# Minibinder variants against CheY

The target was the chemotaxis protein CheY from Thalassospira.

Target sequence: MVSIIDDDESVRSATASLLRSLGYNVRTFSEARSFLDHPERDDTTCIITDIQMPSMTGLELQQVLLAEHSQIPMIFVTGFPNEQSEKVVRRNGAKGFFAKPFQAQELIDCLEDILSRSD

Starting binder: PYEFERRFREFLSDENAEHLLDWVEAMIEKIAKSDKSDEELFDEIVEVVLNIIKKQAERNGIDLRGVLKEIRVEFAQEFRAMLEEKRREARHQ

The two are predicted to dock like this:
């Protein structure tokens, strides 16, 4: 299960459609707290999260999961990529950092690499 | 149905072809609502779709080497037509 977290409905829906076209099972969330509180969240094999979200940012989500010792790989997406944000999330173990909706192929390649290794 | 939709179904399940069409339509609509030149985004949409088709053709044992350029042109033409349709609809709203 790939979990997509993004507060923008159009981006969230488009990302889900792209991954479903490739045959992935996808669950979507409009906010990070909804993912954290989901009763079946541990069936998630990869998280794709926006950085800039109201209430809880993608970086804050990453920190919560690190504190819980989560092993779930995380990919970050942003409409406003910058080197500082990328350095922070990668230092904390992020597997990818990509611009929305640009870099869709890089997102796909990264996801496939992550999930092929977990076999 | 559009020619490119038929192409999707040649390589993808009906369900996955519908998902890919949904993604293409969402991305083209995003360009149509933009007041900036998004030729780079348009080109990426074409390339992403082409790469998905290429990957599935490889899984099915289908060799596309002789026809990839024609398929790329077909997708670009069809996606451009969709873009113009979306822009026309936006002007009438």
């Amino acid at each position: 299960m790939v979990s997509i977290i993004d507060d923008d409905e159009s981006v969230r829906s488009a990302t889900a459609s792209l991954l479903r076209s490739l045959g992935y099972n996808v669950r979507t969330f409009s906010e990070a707290r909804s993912f954290l509180d989901h009763p079946e969240r541990d069936d998630t094999t990869c998280i794709i999260t926006d950085i800039q979200m109201p209430s809880m940012t993608g970086l804050e989500l990453q920190q919560v999961l690190l504190a819980e010792h989560s092993q779930i790989p995380m990919i970050f997406v942003t409409g406003f990529p910058n080197e500082q944000s990328e350095k922070v999330v990668r230092r904390n173990g992020a597997k990818g950092f990509f611009a929305k909706p640009f870099q869709a192929q890089e997102l796909i390649d990264c996801l496939e690499d992550i999930l092929s290794r977990s076999d | 149905p559009y020619e490119f939709e038929r192409r999707f179904r040649e390589f993808l399940s009906d369900e996955n072809a519908e998902h890919l069409l949904d993604w293409v339509e969402a991305m083209i609509e995003k360009i149509a609502k933009s007041d900036k030149s998004d030729e780079e985004l348009f080109d990426e949409i074409v390339e992403v779709v082409l790469n998905i088709i290429k990957k599935q053709a490889e899984r099915n044992g289908i060799d596309l080497r002789g026809v990839l350029k024609e398929i790329r042109v077909e997708f670009a033409q069809e996606f451009r037509a969709m873009l113009e349709e979306k822009r026309r609809e936006a002007r009438h709203q």

All structures here were computed, so every effect on binding is a prediction rather than a measurement.

## 1. Asn16His + His19Asp

Predicted affinity was essentially unchanged, and the starting design remained the parent. In binder helix 2, His16 kept the contact with target Ser21 and added Gly23, while Asp19 lay against target Arg20 and Ser21 as histidine had. Binder Glu44 lost a hydrogen bond to the target's Gln103 backbone.

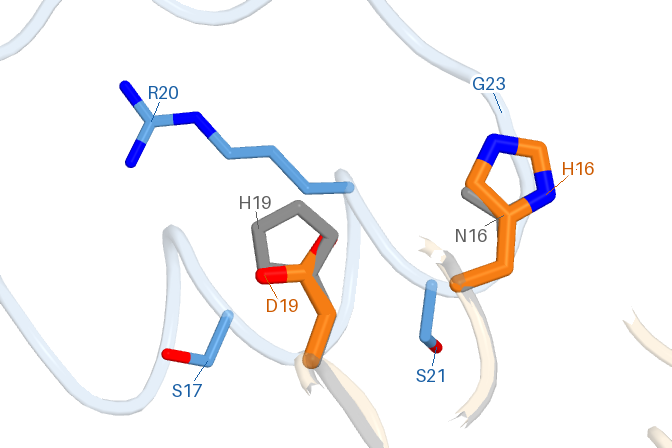
His19Asp and Asn16His near target Ser17, Arg20, Ser21 and Gly23, with old side chains gray, new ones orange and target residues blue. Here and below, any dashes link polar atoms that lie close in one sampled model; a bond that most other predictions lack is treated as absent in the text.

## 2. Asp22Arg + Glu44Tyr

The modelled interface deteriorated sharply, leaving no reliable pose. Binder Asp22 had only grazed target Ser17, whereas Glu44, in helix 3, had touched target Phe102 and hydrogen-bonded to the Gln103 and Ala104 backbone. Either the charge reversal or the bulky ring could have been responsible.

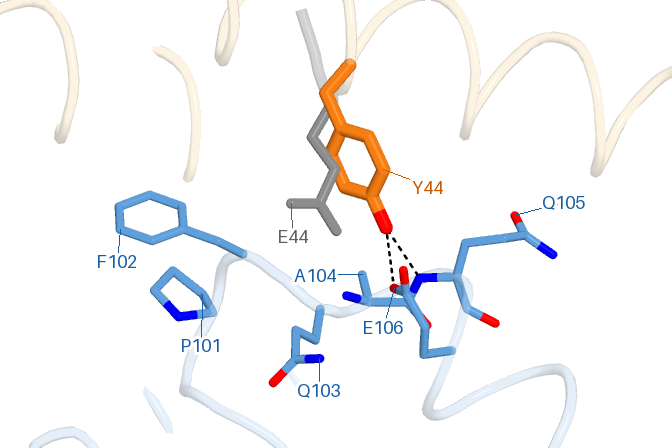
Glu44Tyr beside target residues Pro101 to Glu106.

## 3. Leu12Phe + Asn16Glu + Glu44Asp

This variant was predicted to bind far more weakly and could not be placed with confidence. Binder Leu12 had skimmed target Ser21, and Asn16 had rested on it. The shorter Asp44 may have fallen short of glutamate's backbone partners, though its effect was not isolated.

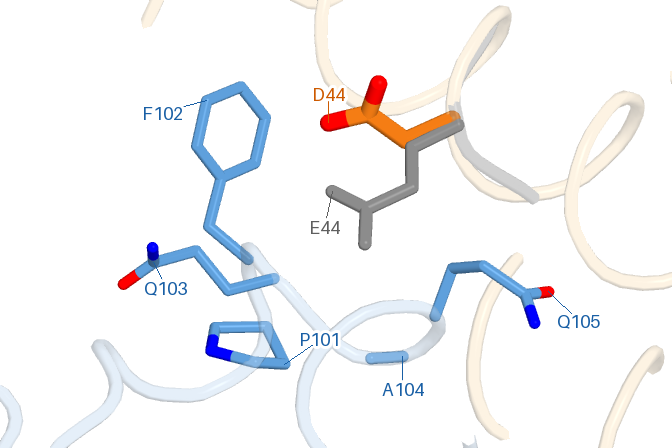
Glu44Asp overlaid on the parent's pose, near target Pro101 to Gln105.

## 4. His19Gln + Trp23Phe + Lys55Tyr

Predicted affinity decreased steeply, and no dependable complex emerged. Binder His19 had touched target Arg20 and Ser21, Trp23 had covered Ala14, Ser17 and Leu18, and Lys55 had formed a salt bridge with Glu112. A smaller ring at 23 and the missing charge at 55 were both plausible costs.

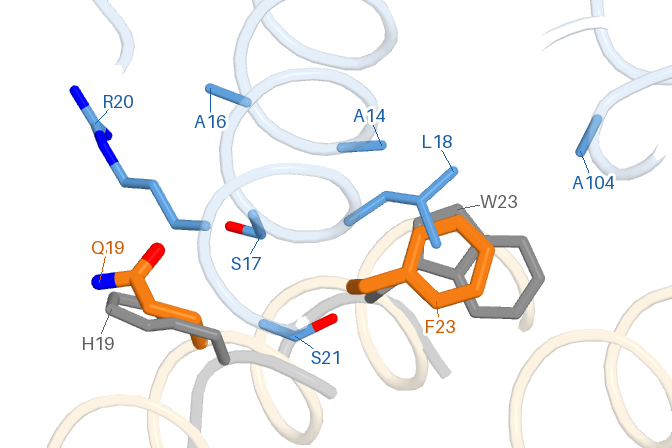
Trp23Phe and His19Gln near target Ala14, Ser17, Leu18, Arg20 and Ser21.

## 5. Leu12Gln + His19Leu + Lys30Trp + Glu44Phe

These changes were predicted to impair binding severely, with the binder's position left uncertain. Binder Lys30 had lain against target Pro101, where tryptophan may have been too bulky, and Phe44 could not reproduce glutamate's side-chain hydrogen bonds. The changes near target Ser21, at 12 and 19, further obscured the cause.

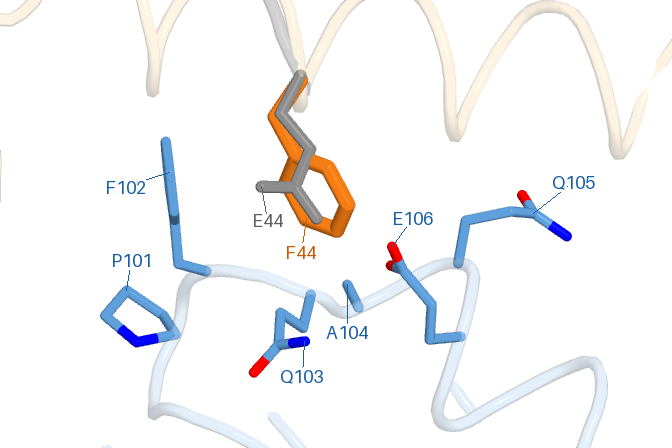
Glu44Phe superimposed on the parent's pose, beside target Pro101 to Glu106.

## 6. Leu20Val + Glu40Phe + Lys55Tyr

The modelled interface deteriorated greatly and lacked a credible arrangement. Binder Leu20 had contacted target Ser21, and Glu40 had contacted Phe102. As in variant 4, tyrosine removed the charge that paired with target Glu112, a suggestive but unproven common cause.

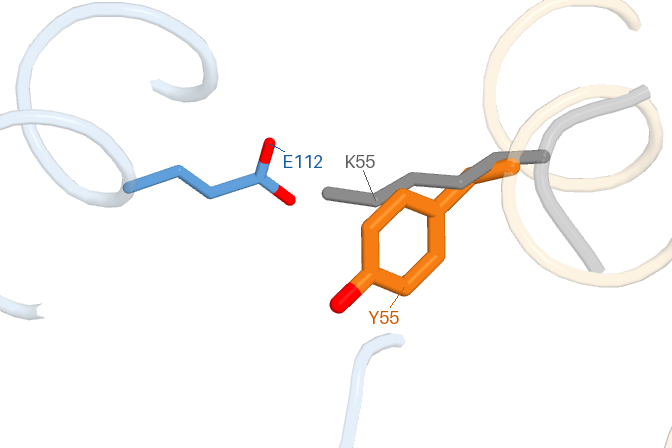
Lys55Tyr laid onto the parent's pose, next to target Glu112.

## 7. His19Asp + Leu41Lys + Lys54Glu + Glu78Asp

A large decrease in predicted affinity followed, without a trustworthy pose. Binder Leu41 had sat against target Pro101 and Phe102, while positions 54 and 78 had no lasting contacts. Asp19 had been tolerated in variant 1, so the other changes or their combination seemed likelier causes.

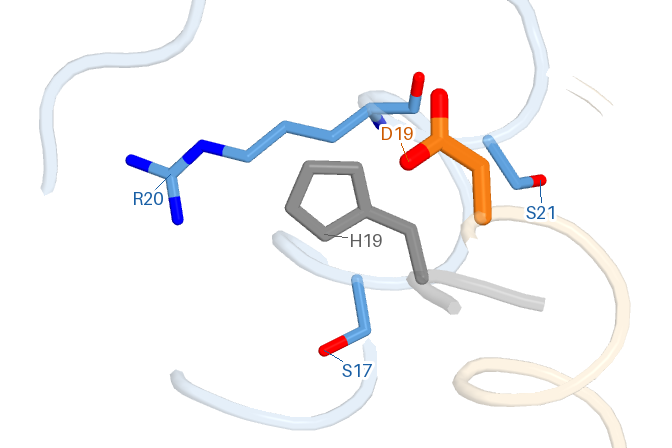
His19Asp overlaid on the parent's pose, near target Ser17, Arg20 and Ser21.

## 8. Asn16His + Met27Gln + Leu41Lys + Ile52Val

The binder was predicted to bind much more weakly, and its placement was unresolved. Binder Met27 had brushed target Ala14 and Pro101, and Ile52 had touched Leu22. Making both 27 and 41 polar may have left the target's nonpolar Pro101 and Phe102 poorly covered.

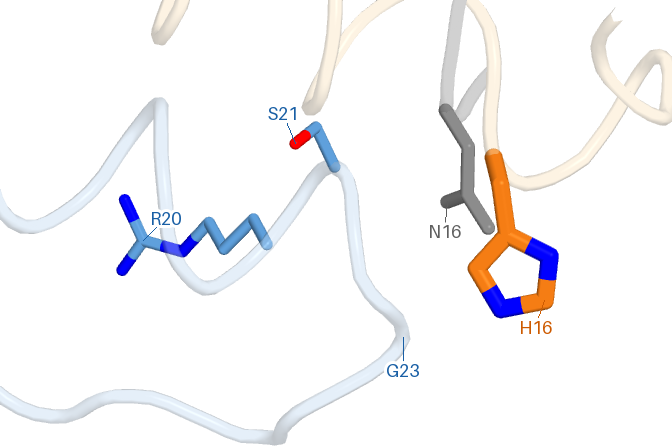
Asn16His superimposed on the parent's pose, near target Arg20, Ser21 and Gly23.

## 9. Asn16His + Ile52Val

The modelled interface improved, and this variant became the parent. His16 again reached target Gly23, and Val52 touched Ser21 as well as Leu22. Binder Val48 gained target Leu18, Lys55 gained Leu22, and Gln56 hydrogen-bonded to the Ser21 backbone, although Glu44 lost its bond to Gln103.

The smaller valine may have let helix 3 settle closer, but it was never tested alone. The comparison also traced the loss in variant 8 to adding Met27Gln + Leu41Lys.

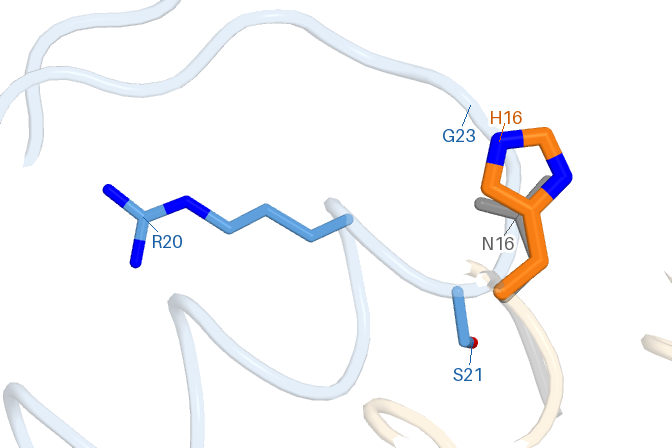
Asn16His beside target Arg20, Ser21 and Gly23.

## 10. Leu20Phe + Leu41Ile + Glu47Gln + Val52Met

Predicted affinity decreased drastically, and no convincing pose remained. Binder Leu20 and Val52 had both met target Ser21, so enlarging them may have crowded it. The changes at 41, by target Pro101 and Phe102, and at 47, on the fringe of Gln105, could also have contributed.

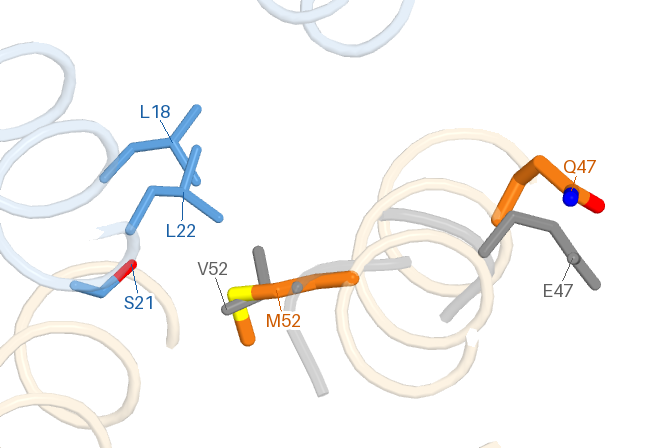
Val52Met and Glu47Gln, with target Leu18, Ser21 and Leu22.

## 11. His16Val + Val52Glu

The pair was predicted to impair binding heavily, giving no reliable complex. Binder His16 had spanned target Ser21 and Gly23, perhaps beyond valine's reach. Glu52 put a charge where valine had met the target's hydrophobic Leu22, probably a poor match.

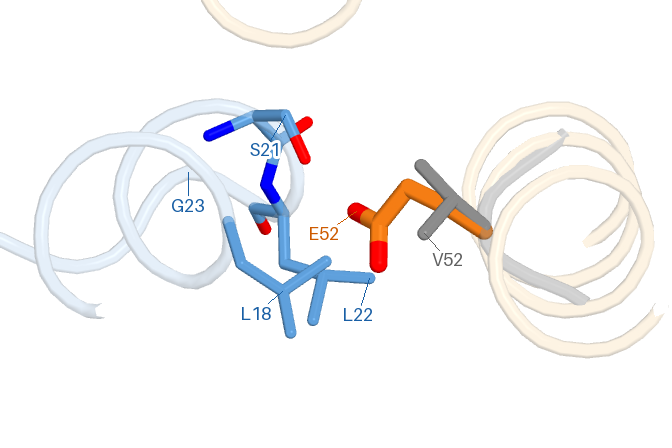
Val52Glu laid onto the parent's pose, near target Leu18, Ser21, Leu22 and Gly23.

## 12. His19Asn + Glu29Asp + Leu41Lys + Ile71Leu

This variant was predicted to bind more tightly and was carried forward as the parent. Asn19 kept the contacts with target Ser17, Arg20 and Ser21, while binder positions 29 and 71 stayed off the interface. Lys41 gave up target Pro101 but retained Phe102, on which binder Met27 and Ile31 now also rested. Binder Glu44 lost hydrogen bonds to the target's Ala104 and Gln105 backbone but no longer sat near the like-charged Glu106.

Better coverage of Phe102 and less repulsion may have explained the gain. Lys41 was evidently tolerable here, which cast suspicion on Met27Gln in variant 8.

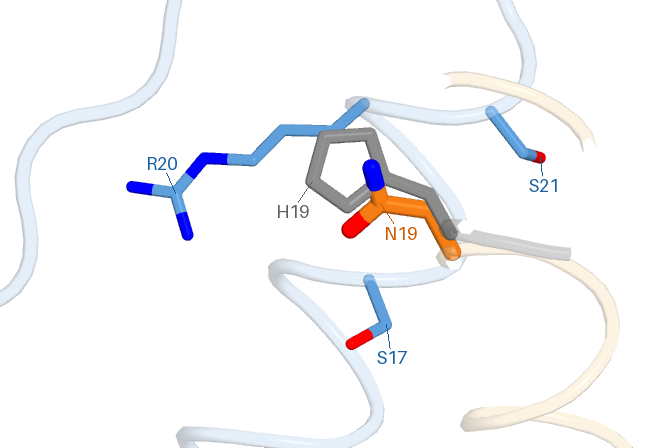
His19Asn against target Ser17, Arg20 and Ser21.

## 13. Tyr2Pro + Leu12Met + Lys69Glu

Predicted affinity increased, making this the new parent. Met12, in a binder loop, just reached target Ser21, where leucine had no steady contact in the parent. Positions 2 and 69 stayed away from the target, and binder Gln56 stopped touching target Leu22. These contacts did not explain the gain.

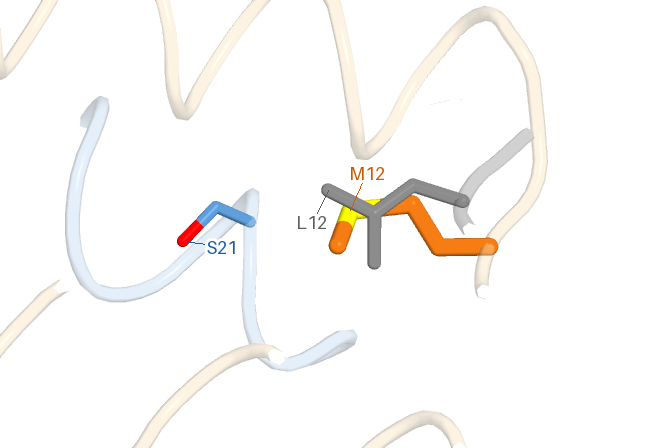
Leu12Met near target Ser21.

## 14. His16Arg + Glu47Asp + Asn51Asp + Arg59Lys

The modelled interface deteriorated badly as the binder shifted. None of the new residues held a contact, so binder Asn51's hydrogen bond to target Gln105, Arg59's to the Leu22 backbone and His16's packing all disappeared. Binder Lys55 and Gln56 also let go of target Leu22 and Ser21, respectively. Aspartate lacks asparagine's hydrogen-bond donor, one possible trigger.

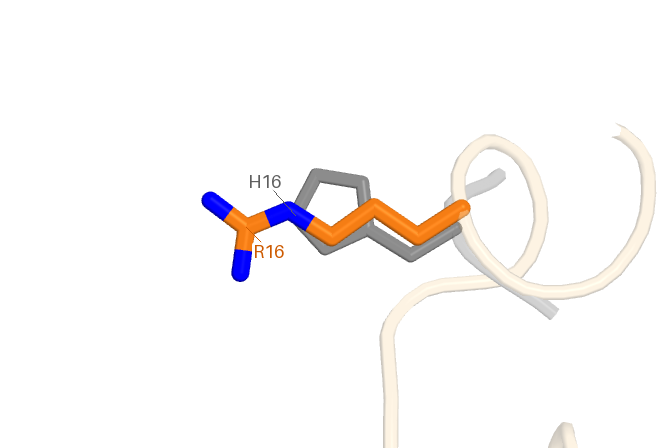
His16Arg with the parent laid onto the new pose, where no target residue is close enough to be drawn.

## 15. Lys41Asn + Glu44Tyr

The changes were predicted to impair binding, so the parent stood. Asn41 still touched target Phe102. Unlike glutamate, which had only brushed that ring, Tyr44 packed against Phe102 and Gln105 and hydrogen-bonded to Glu106 and the Ala104 and Gln105 backbone. Binder Val48, however, lost target Gln105. The added contacts did not account for the outcome.

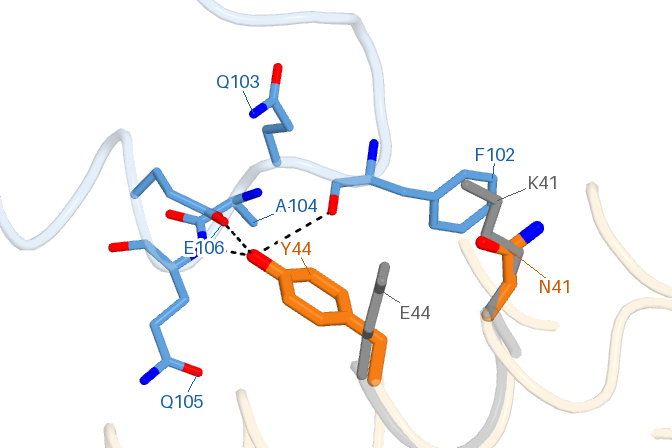
Glu44Tyr and Lys41Asn beside target Phe102 to Glu106.

## 16. Asn19Gln + Leu20Ile + Gln56His + Arg59Tyr

This variant was predicted to bind far more weakly, with no well-defined pose. All four binder positions had met the target helix around Ser21. Gln56 and Arg59 had hydrogen-bonded to the backbone of target Ser21 and Leu22, a geometry that stiffer rings may have been unable to match.

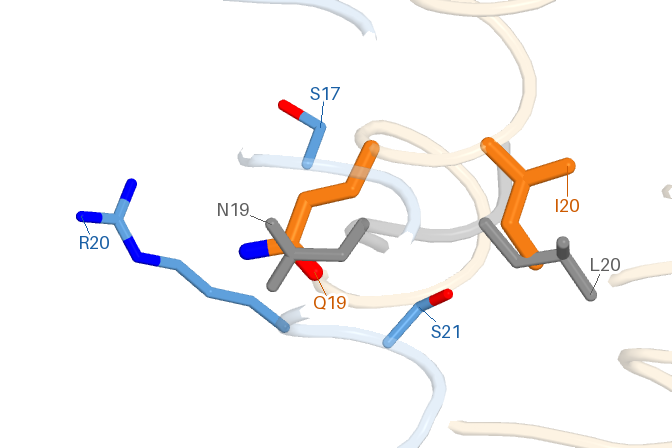
Asn19Gln and Leu20Ile near target Ser17, Arg20 and Ser21.

## 17. Asn19Thr + Lys30Arg + Glu44Asp

Predicted affinity decreased. Thr19 kept asparagine's contacts and added a hydrogen bond to the target's Ser21 backbone. Arg30 gained target Phe102 alongside Pro101 but lacked lysine's hydrogen bond to Ser10. Asp44 made no steady contact, and binder His16 slipped off target Gly23. The losses may have outweighed the gains.

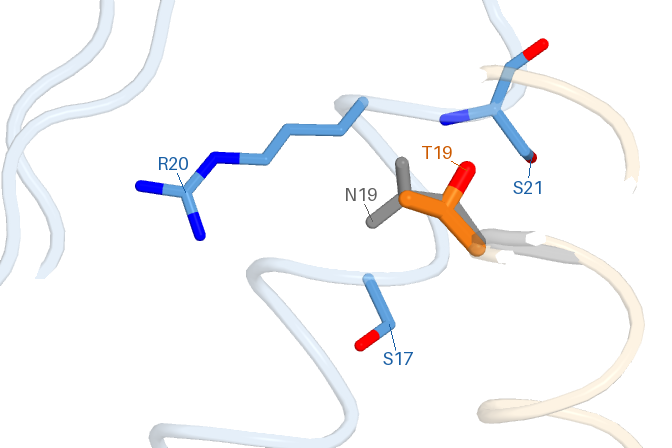
Asn19Thr against target Ser17, Arg20 and Ser21.

## 18. Arg59Lys + Leu68Lys

Predicted binding held about level, and the parent was retained. Lys59 preserved the hydrogen bond to the target's Leu22 backbone, while position 68, in helix 4, remained off the interface. Either long, basic donor apparently served, making Arg59Lys an unlikely sole cause of the shift in variant 14.

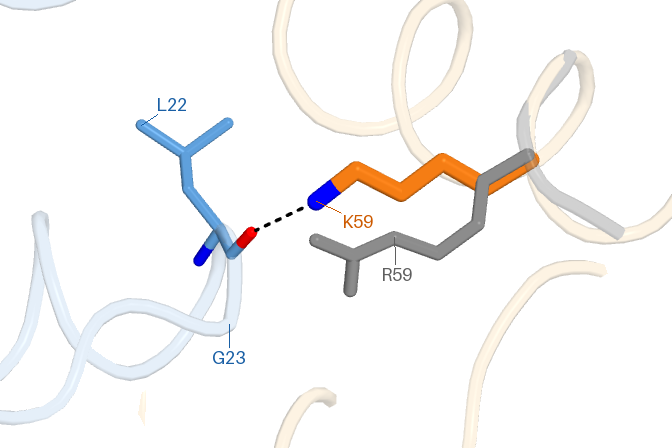
Arg59Lys beside target Leu22 and Gly23.

## The resulting design

Variant 13 was best overall, with a confidently modelled interface and much stronger predicted binding than the start. It combined the changes from variants 9, 12 and 13.

Final binder: PPEFERRFREFMSDEHAENLLDWVEAMIDKIAKSDKSDEEKFDEIVEVVLNVIKKQAERNGIDLRGVLEELRVEFAQEFRAMLEEKRREARHQ

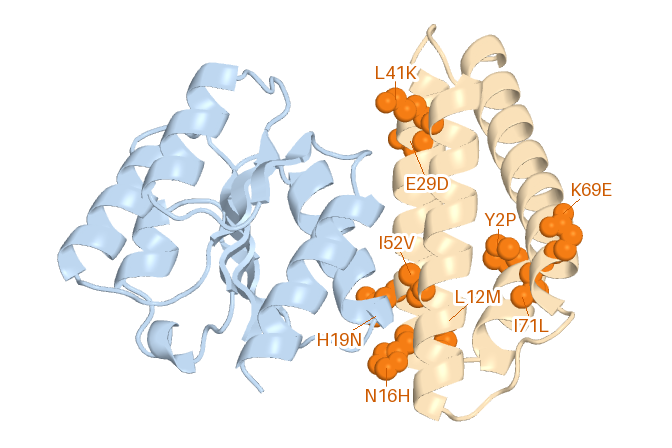
The whole final complex, with the target pale blue, the binder pale orange and side chains that differ from the start as orange spheres.

## What the predictions favored

Along the target helix from Ala14 to Leu22, the predictions favored binder Trp23's large ring over Ala14 and Leu18, and compact, nonpolar Val52 against Ser21 and Leu22. Binder His16, Asn19 and Leu20 surrounded Ser21, while the long donors Gln56 and Arg59 (or lysine) bonded to the backbone at the helix end.

At target Pro101 and Phe102, they favored hydrophobic cover from binder Met27 and Ile31, flanked by Lys41 and by Lys30, which also bonded to target Ser10. Binder Val48 and the neutral amide Asn51 met target Gln105, and positively charged Lys55 paired with Glu112.

The predictions argued against bulk or charge at binder position 52, tyrosine at 55, glutamine at 27, and replacing Leu20 or Glu44, even for extra contacts. Every change came with others, so these preferences remained inferences about individual residues.